# Fitting a minibinder to a bacterial PH domain

How does a small helical protein cover a surface that is both oily and charged? This site on a Pleckstrin Homology (PH) domain-containing protein from Actinomycetes mixes tryptophans and aliphatic side chains with arginines. Burying nonpolar surface is generally favorable, but stripping water from a polar group has a cost unless a partner replaces it.

The target: MATVRMDDRQVTIELTRWERLFAGGRARFVLPREAIASTDFVEHPTRWQATPGGRSGIIVTGVLKVGRWGVGTRTRLFVSARRWIPAVRFGLTPEGADLTGYDAFLISTEDAAALTRTHQPA

The starting binder, 94 residues long: SEKFIKNFFELLAKDFSIKELLSFLLFMLYKMRKKGASEKLMKKYHNLLVKYIKKYKGKKAAKRAEKIYDIFKKNKLYKNYDKLSDKERDKYFN

Predicted structure:
């Protein structure tokens, strides 16, 4: 499963080897902290509401979504989502989007709640 | 190609949980049947993934995975798969 690490400088998203097939061969994404405009918890990341627009990724029904979403919209969304695992959603600044090629990232991780705690209202 | 499929299945068996692998097996059989794959080809790919499940998840997981082909046929999932919710399909994997 993809991993998400966050420190005071950046967020690093590491993809598994099979996920690279749906990421243009990229092994990871590095998001500088200043490039992150929003961080949200997504409890059900494989539902259609979490992944709007057309896709050029893979769907395994009832299991997962991996690749690019948002085809036909203004948002280029990279998805690595598992039905049983909540996700963190990182929305990027325009500068961050130019740097990474994506406006947002939706990533299932066991740490999703912890990663979003500092950005959620109590 | 067969080499690509073998490598892909091995990577899935390493990464996926047992529940995800059982769900993927059922999904794969359904998609193959919908696209007109022969029973011979469906059994071939089923058995190939079960082999990698045995390697990376052990004998108990492989025995559960072996049953998925019979579950698919017995419950006529070639036509009933899309009629089930995600939770209804999950019940086959308990």
């Amino acid at each position: 499963m993809a991993t998400v690490r966050m420190d005071d400088r950046q967020v690093t998203i590491e993809l598994t080897r099979w996920e690279r097939l749906f990421a243009g061969g990229r092994a990871r994404f590095v998001l500088p902290r200043e490039a992150i405009a929003s961080t949200d918890f997504v409890e059900h990341p494989t539902r259609w509401q979490a992944t709007p627009g057309g896709r050029s990724g893979i769907i395994v029904t009832g299991v997962l979504k991996v690749g690019r979403w948002g085809v036909g919209t203004r948002t280029r969304l990279f998805v690595s989502a598992r039905r049983w695992i909540p996700a963190v959603r990182f929305g990027l600044t325009p500068e961050g989007a130019d740097l990474t090629g994506y406006d947002a990232f939706l990533i299932s991780t066991e740490d999703a709640a912890a990663l979003t705690r500092t950005h959620q209202p109590a | 190609s067969e080499k690509f499929i073998k490598n892909f299945f091995e990577l899935l068996a390493k990464d996926f949980s047992i529940k995800e692998l059982l769900s993927f097996l059922l999904f794969m059989l359904y998609k193959m049947r919908k696209k007109g794959a022969s029973e011979k080809l469906m059994k071939k790919y089923h058995n190939l993934l079960v082999k990698y499940i045995k390697k990376y998840k052990g004998k108990k997981a492989a025995k559960r995975a072996e049953k998925i082909y019979d579950i698919f046929k017995k419950n006529k999932l070639y036509k009933n798969y899309d009629k089930l919710s995600d939770k209804e399909r999950d019940k086959y994997f308990n």

Every structure and every effect on binding here is computed rather than measured, reflecting how a predictive model judges the interface. Each round edits the incumbent, the best design so far. Edited residues always belong to the binder.

## Around the target's R82, R83 and W84

The first round combines E20D and R89L. Binder E20 lies against target V63, R82 and W84 and forms a salt bridge with R82, while R89 grazes target T61. A colleague suspects that the variant binds more poorly: is that so? Yes, predicted binding is far worse. The variant cannot be placed reliably on the target, so there are no new contacts to read, and neither edit can be blamed alone.

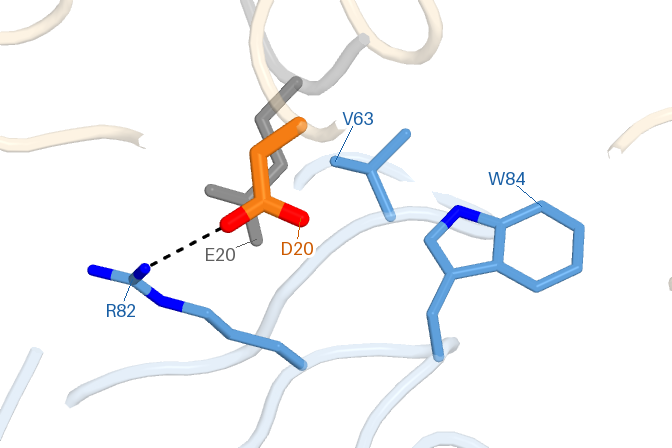
E20D beside target V63, R82 and W84, with the old side chain gray, the new one orange and target residues blue. These views use one predicted model apiece and draw its polar contacts as dashes; the text follows the consensus of the predictions, so the two can differ.

Binder D15 rests on target T16 and W18, hydrogen-bonds to W18 and the M1 backbone, and pairs with R82. Would D15E make the binder better? Probably not; the prediction is worse. Glutamate hydrogen-bonds to target T16 and touches R17 and W18, but gives up the original polar links. The charge is unchanged, so the extra methylene probably carries it past its partners.

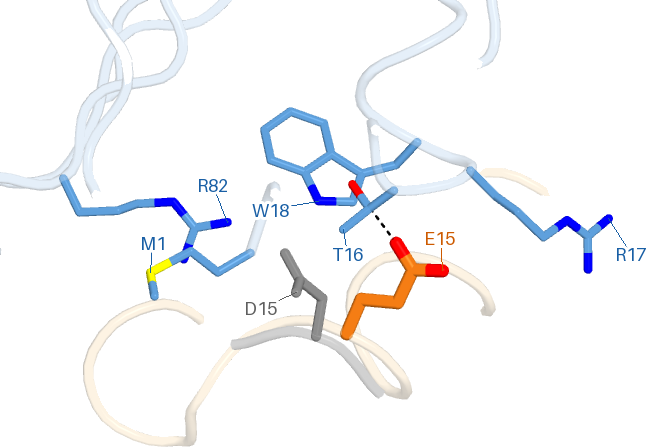
D15E with target M1, T16, R17, W18 and R82.

Binder K19 leans on target W84. Does binding get worse or better with K19I? Far worse, the model predicts. Isoleucine still touches W84, so the contacts alone do not explain this. Perhaps lysine's flexible chain and positive tip suit the aromatic ring in a way that a branched hydrocarbon cannot.

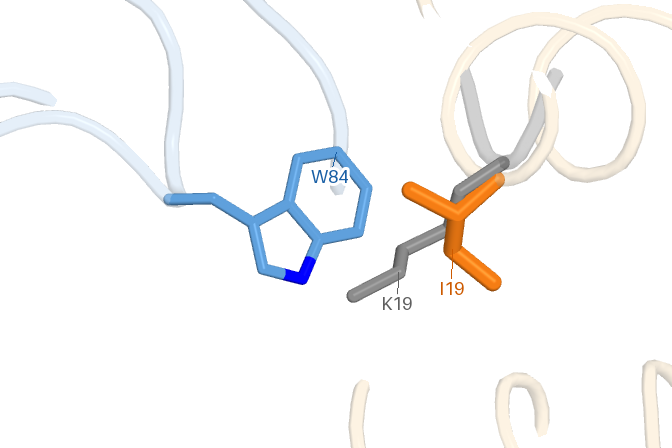
K19I beside target W84.

Binder D86 sits against target R83. Tighter or looser binding after D86H? Looser, by prediction. Histidine keeps that contact and also reaches target T61 and G62. Touching more of the surface apparently fails to repay the loss of a negative charge beside an arginine.

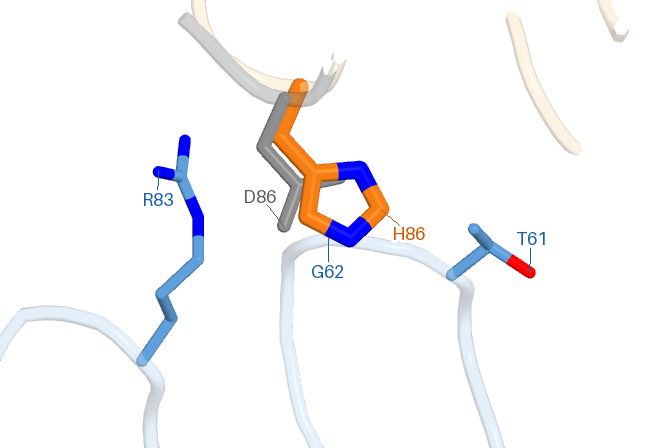
D86H with target T61, G62 and R83.

Binder F16, in the loop after helix 1, contacts target W18, L64 and R82. Would F16L be preferred over the incumbent? Yes, it is predicted to bind better, and it becomes the incumbent. Leucine keeps W18 and L64 but lets go of R82. A smaller hydrophobic side chain may fit this space more easily and leave the arginine room to meet its acidic partners.

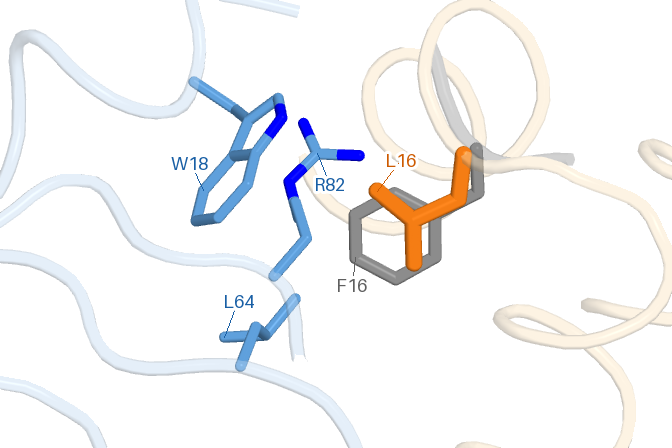
F16L among target W18, L64 and R82.

## The target's strands and its W18 helix

The next round makes E20V, F24V and F27Y in helix 2. Binder E20 pairs with target R82 and touches V63 and W84; both phenylalanines cover target V60, and F27 also meets T61. Is it true that this variant binds more poorly? Yes, far more poorly in the model. Tyrosine adds a hydrogen bond to the target's I59 backbone, but both valines only skim the surface. The salt bridge from position 20 disappears, as do binder D15's polar links, and these losses probably outweigh the gain.

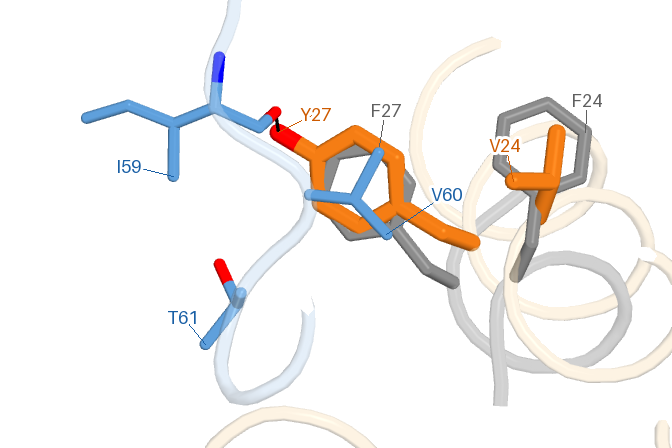
F27Y and F24V with target I59, V60 and T61.

Binder L11 lies on target R17 and W18, E20 pairs with target R82, and Y81 touches target T61. Would L11Q, E20Y and Y81T together improve the binder? Probably not; predicted binding is far worse. Q11 and Y20 hydrogen-bond to the target backbone at W18 and W84, respectively, while T81 makes no lasting contact. The new bonds may be poor compensation for losing E20's salt bridge and the one from binder D90 to target R83.

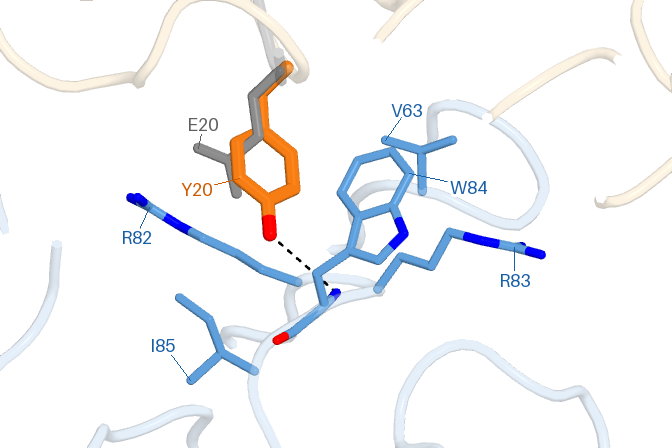
E20Y with target V63, R82, R83, W84 and I85.

Now take L11H, D15V and F27M. Binder L11 covers target R17 and W18, D15 links target M1, W18 and R82, and F27 covers target V60 and T61. Is binding worse or better? Far worse, according to the prediction. No dependable bound arrangement emerges. Removing the aspartate's polar links is a plausible cause, though this round cannot separate the edits.

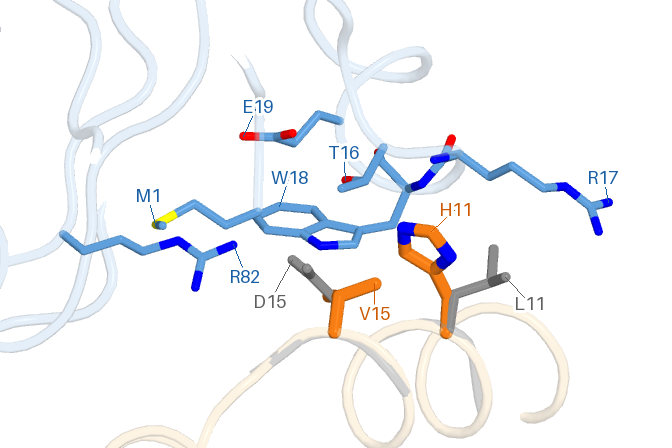
D15V and L11H, laid onto the earlier design's pose, with target M1, T16, R17, W18, E19 and R82.

## The target's loops and neighboring strands

Binder S23 only brushes target V63 and W84, and D86 rests against target R83. Tighter or looser after S23A with D86E? Tighter, the model predicts, and both edits join the incumbent. Alanine settles onto V63, and glutamate forms a salt bridge with R83. A small nonpolar group suits a valine neighbor and a longer acid can reach farther, so either edit, or both, may be responsible.

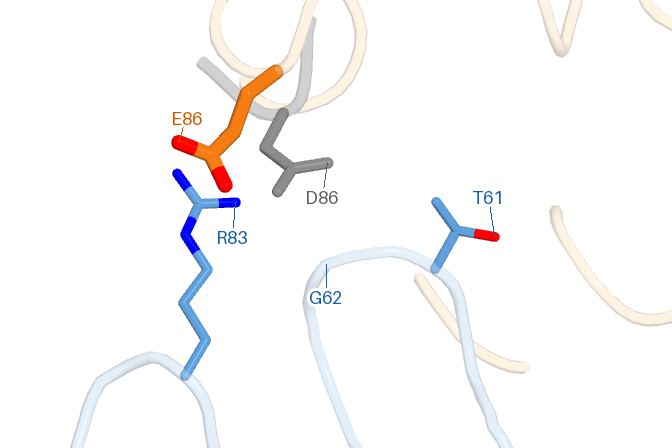
D86E with target T61, G62 and R83.

Binder D15 holds its polar network around target W18, A23 touches target V63, and D90 pairs with target R83. Would a variant carrying D15W, A23F and D90E be preferred? No, the incumbent is predicted to bind far better. E90 keeps the salt bridge and F23 adds contact with target W84, but W15 lies across target T16, R17 and W18 without polar bonds. Added bulk seems a poor substitute for that network.

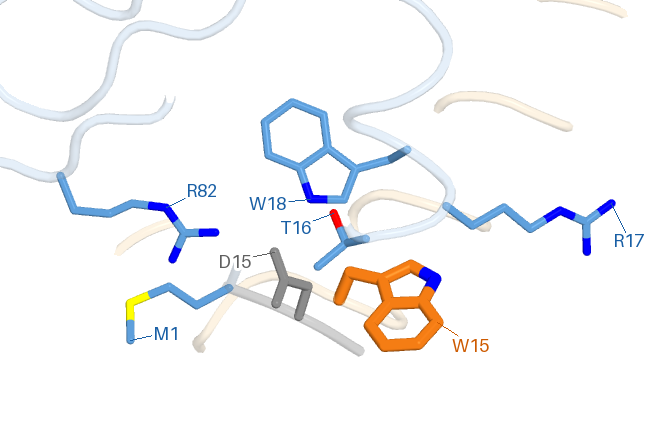
D15W with target M1, T16, R17, W18 and R82.

D15S, A23Y and F27M alter the same aspartate network, the alanine on target V63, and the ring covering target I59, V60 and T61. Should we agree with a colleague who expects weaker binding? Yes, computed binding is far weaker. Y23 reaches target V63 and W84, M27 loses I59, and S15 hardly meets W18. Serine, short and uncharged, probably cannot do the aspartate's job, although the other edits may contribute.

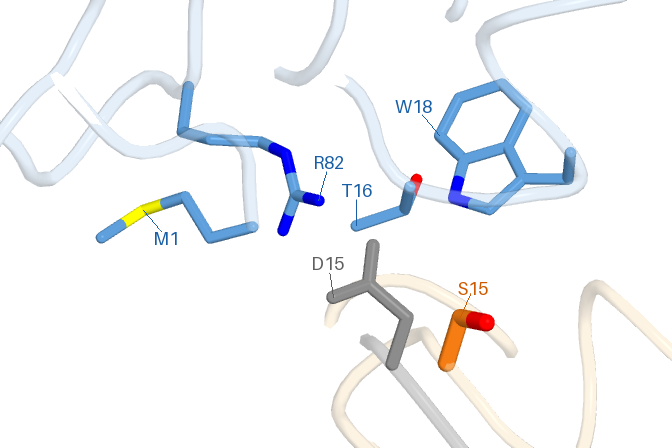
D15S with target M1, T16, W18 and R82.

In the incumbent, F24 just grazes target I58 and V60, F27 covers target I59 through T61, and F93 has no stable target contact. Would F24L, F27E and F93V make the binder better? Probably, yes: predicted binding improves, and all three are carried forward. L24 rests on V60, E27 hydrogen-bonds to both the side chain and backbone of T61, and binder K31 gains a bond to the target's I59 backbone. Satisfying the polar groups of this otherwise greasy stretch may explain the gain, but no edit is isolated.

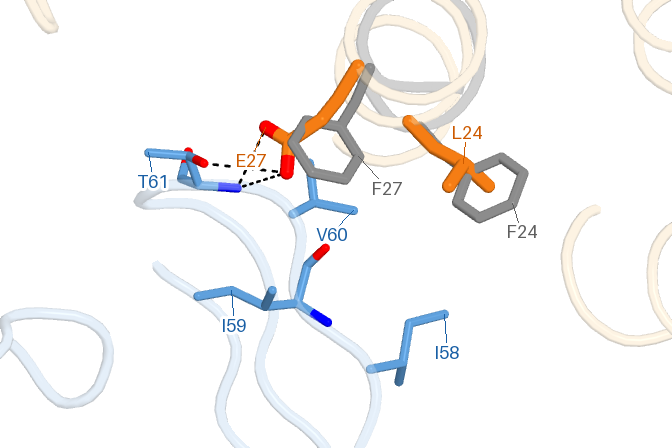
F27E and F24L with target I58, I59, V60 and T61.

E20D now comes alone, shortening the glutamate that touches target V63, R82 and W84 and forms a salt bridge with R82. Does binding get worse or better? Far worse, by prediction. Aspartate retains only the V63 contact. The likely lesson is that this position needs reach as well as charge.

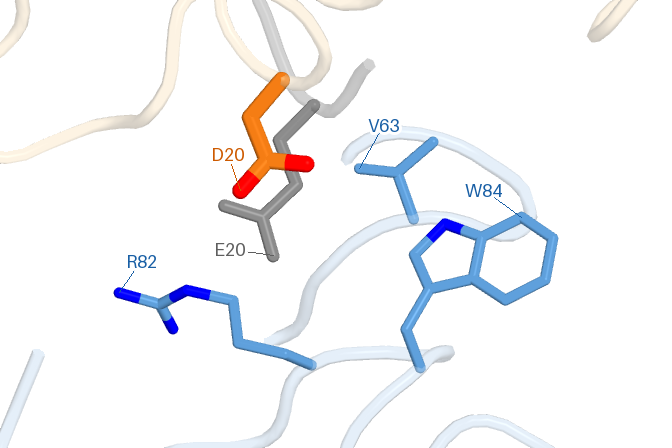
E20D with target V63, R82 and W84.

Binder E27 lies against target V60 and hydrogen-bonds to T61. Tighter or looser after E27P? Neither, really: predicted binding is about the same, and the incumbent stays. Proline touches only V60, while binder L16 picks up target W18 and R82, and binder A23 shifts from V63 to W84. Either such rearrangements compensate, or the T61 hydrogen bonds matter less than they appear to.

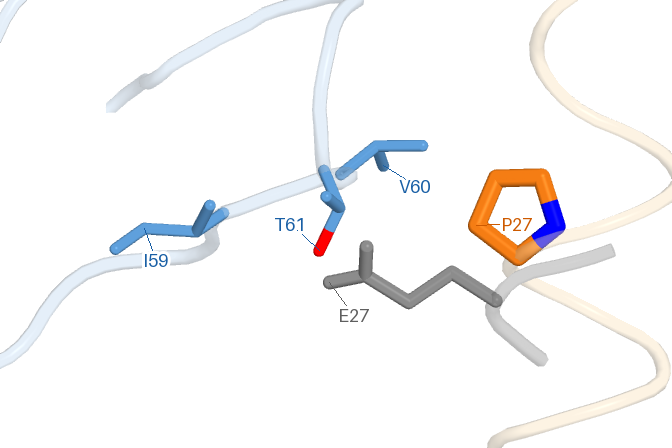
E27P with target I59, V60 and T61.

## The target's helix and the wider interface

Binder F4, early in helix 1, touches target L21. Would F4M be preferred for engaging the target? No; neither version is predicted to bind better, so F4 stays. Methionine makes no persistent target contact, which suggests that this peripheral interaction contributes little.

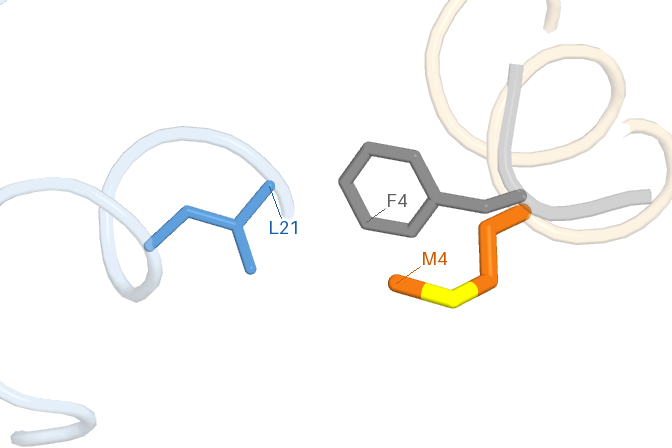
F4M beside target L21.

Consider D15P, E27P and K31L. Binder D15 bonds to target M1, W18 and R82, E27 to target T61, and K31 to the target's I59 backbone, close to the like-charged R55. Is it true that the variant binds more poorly? Yes, by a large predicted margin. P15 keeps only W18, P27 keeps only V60, and L31 loses steady contact. Since E27P alone is tolerated, suspicion falls on the other edits, especially the loss of the aspartate, or on the combination.

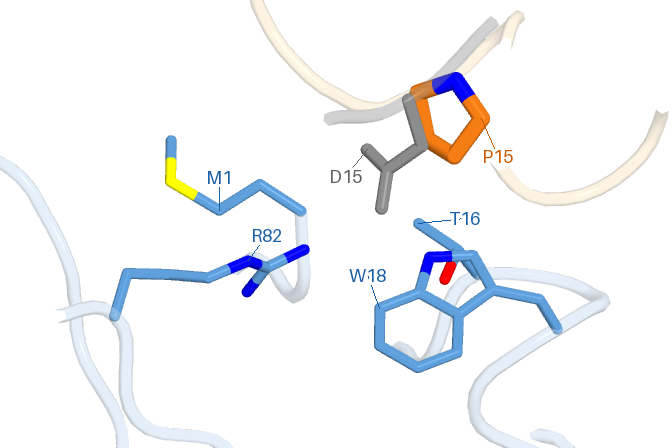
D15P with target M1, T16, W18 and R82.

Binder L16 touches target L64, E27 bonds to target T61, and E86 pairs with target R83. Would L16N, E27D and E86L make a better binder? Probably not; it looks far worse in the model. N16 trades L64 for target W18 and a hydrogen bond to R82, D27 loses the bond to T61's backbone, and L86 touches G62 and R83 without a salt bridge. Binder D15 also loses its hydrogen bonds, so the damage may be spread across several sites.

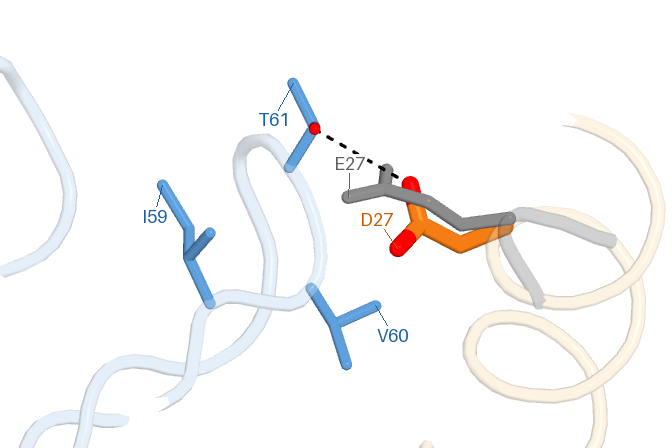
E27D with target I59, V60 and T61.

Binder F8 spans target W18, L21 and F22, D15 ties together target M1, W18 and R82, and N94 has no steady partner. Is binding worse or better with F8L, D15W and N94F? Far worse, the prediction says. F94 finds target W84, but L8 merely brushes L21 and F22, and W15 rests on T16 and W18 without polar bonds. A new contact at the binder's tail probably cannot offset those losses along helix 1.

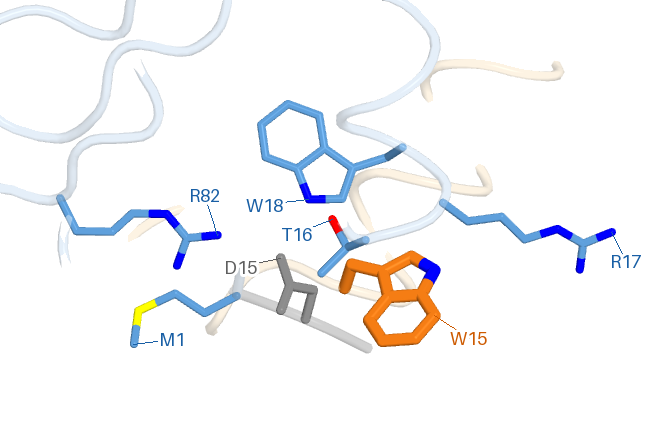
D15W among target M1, T16, R17, W18 and R82.

## The whole interface

The best design of the series carries F16L, S23A, F24L, F27E, D86E and F93V. It is predicted to bind far better than the start, and its interface is modelled with confidence.

Its sequence: SEKFIKNFFELLAKDLSIKELLALLLEMLYKMRKKGASEKLMKKYHNLLVKYIKKYKGKKAAKRAEKIYDIFKKNKLYKNYDKLSEKERDKYVN

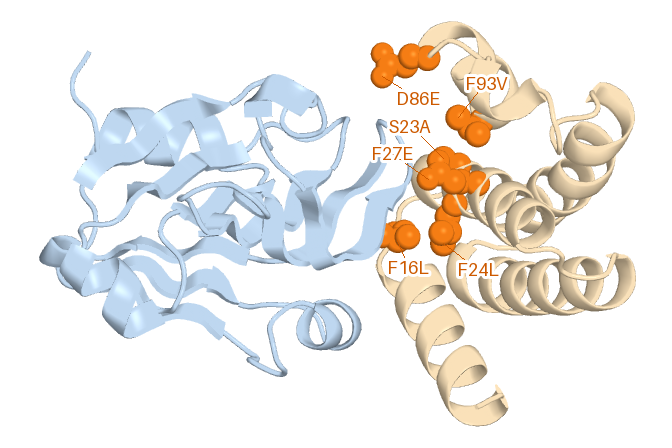
The final complex, with the target pale blue, the binder pale orange and side chains that differ from the start as orange spheres.

What does this target want from a binder? The predictions favor acids of particular lengths facing its arginines: aspartate at binder position 15 and glutamate at 20 around target R82, with acids at 86 and 90 beside target R83. Glutamate at 86 makes a salt bridge that aspartate does not. They also favor lysine over isoleucine at 19, against target W84.

For nonpolar contacts, they favor leucine over phenylalanine at binder position 16. The best design also keeps binder F8, L11 and L12 on the target's helix and puts A23 and L24 on its strands, though none of these is tested alone. Binder positions 4 and 27 look more forgiving, accepting methionine and proline, respectively.

The predictions argue against exchanging aspartate and glutamate at 15 or 20, and against giving up a salt bridge for extra bulk or a new hydrogen bond elsewhere.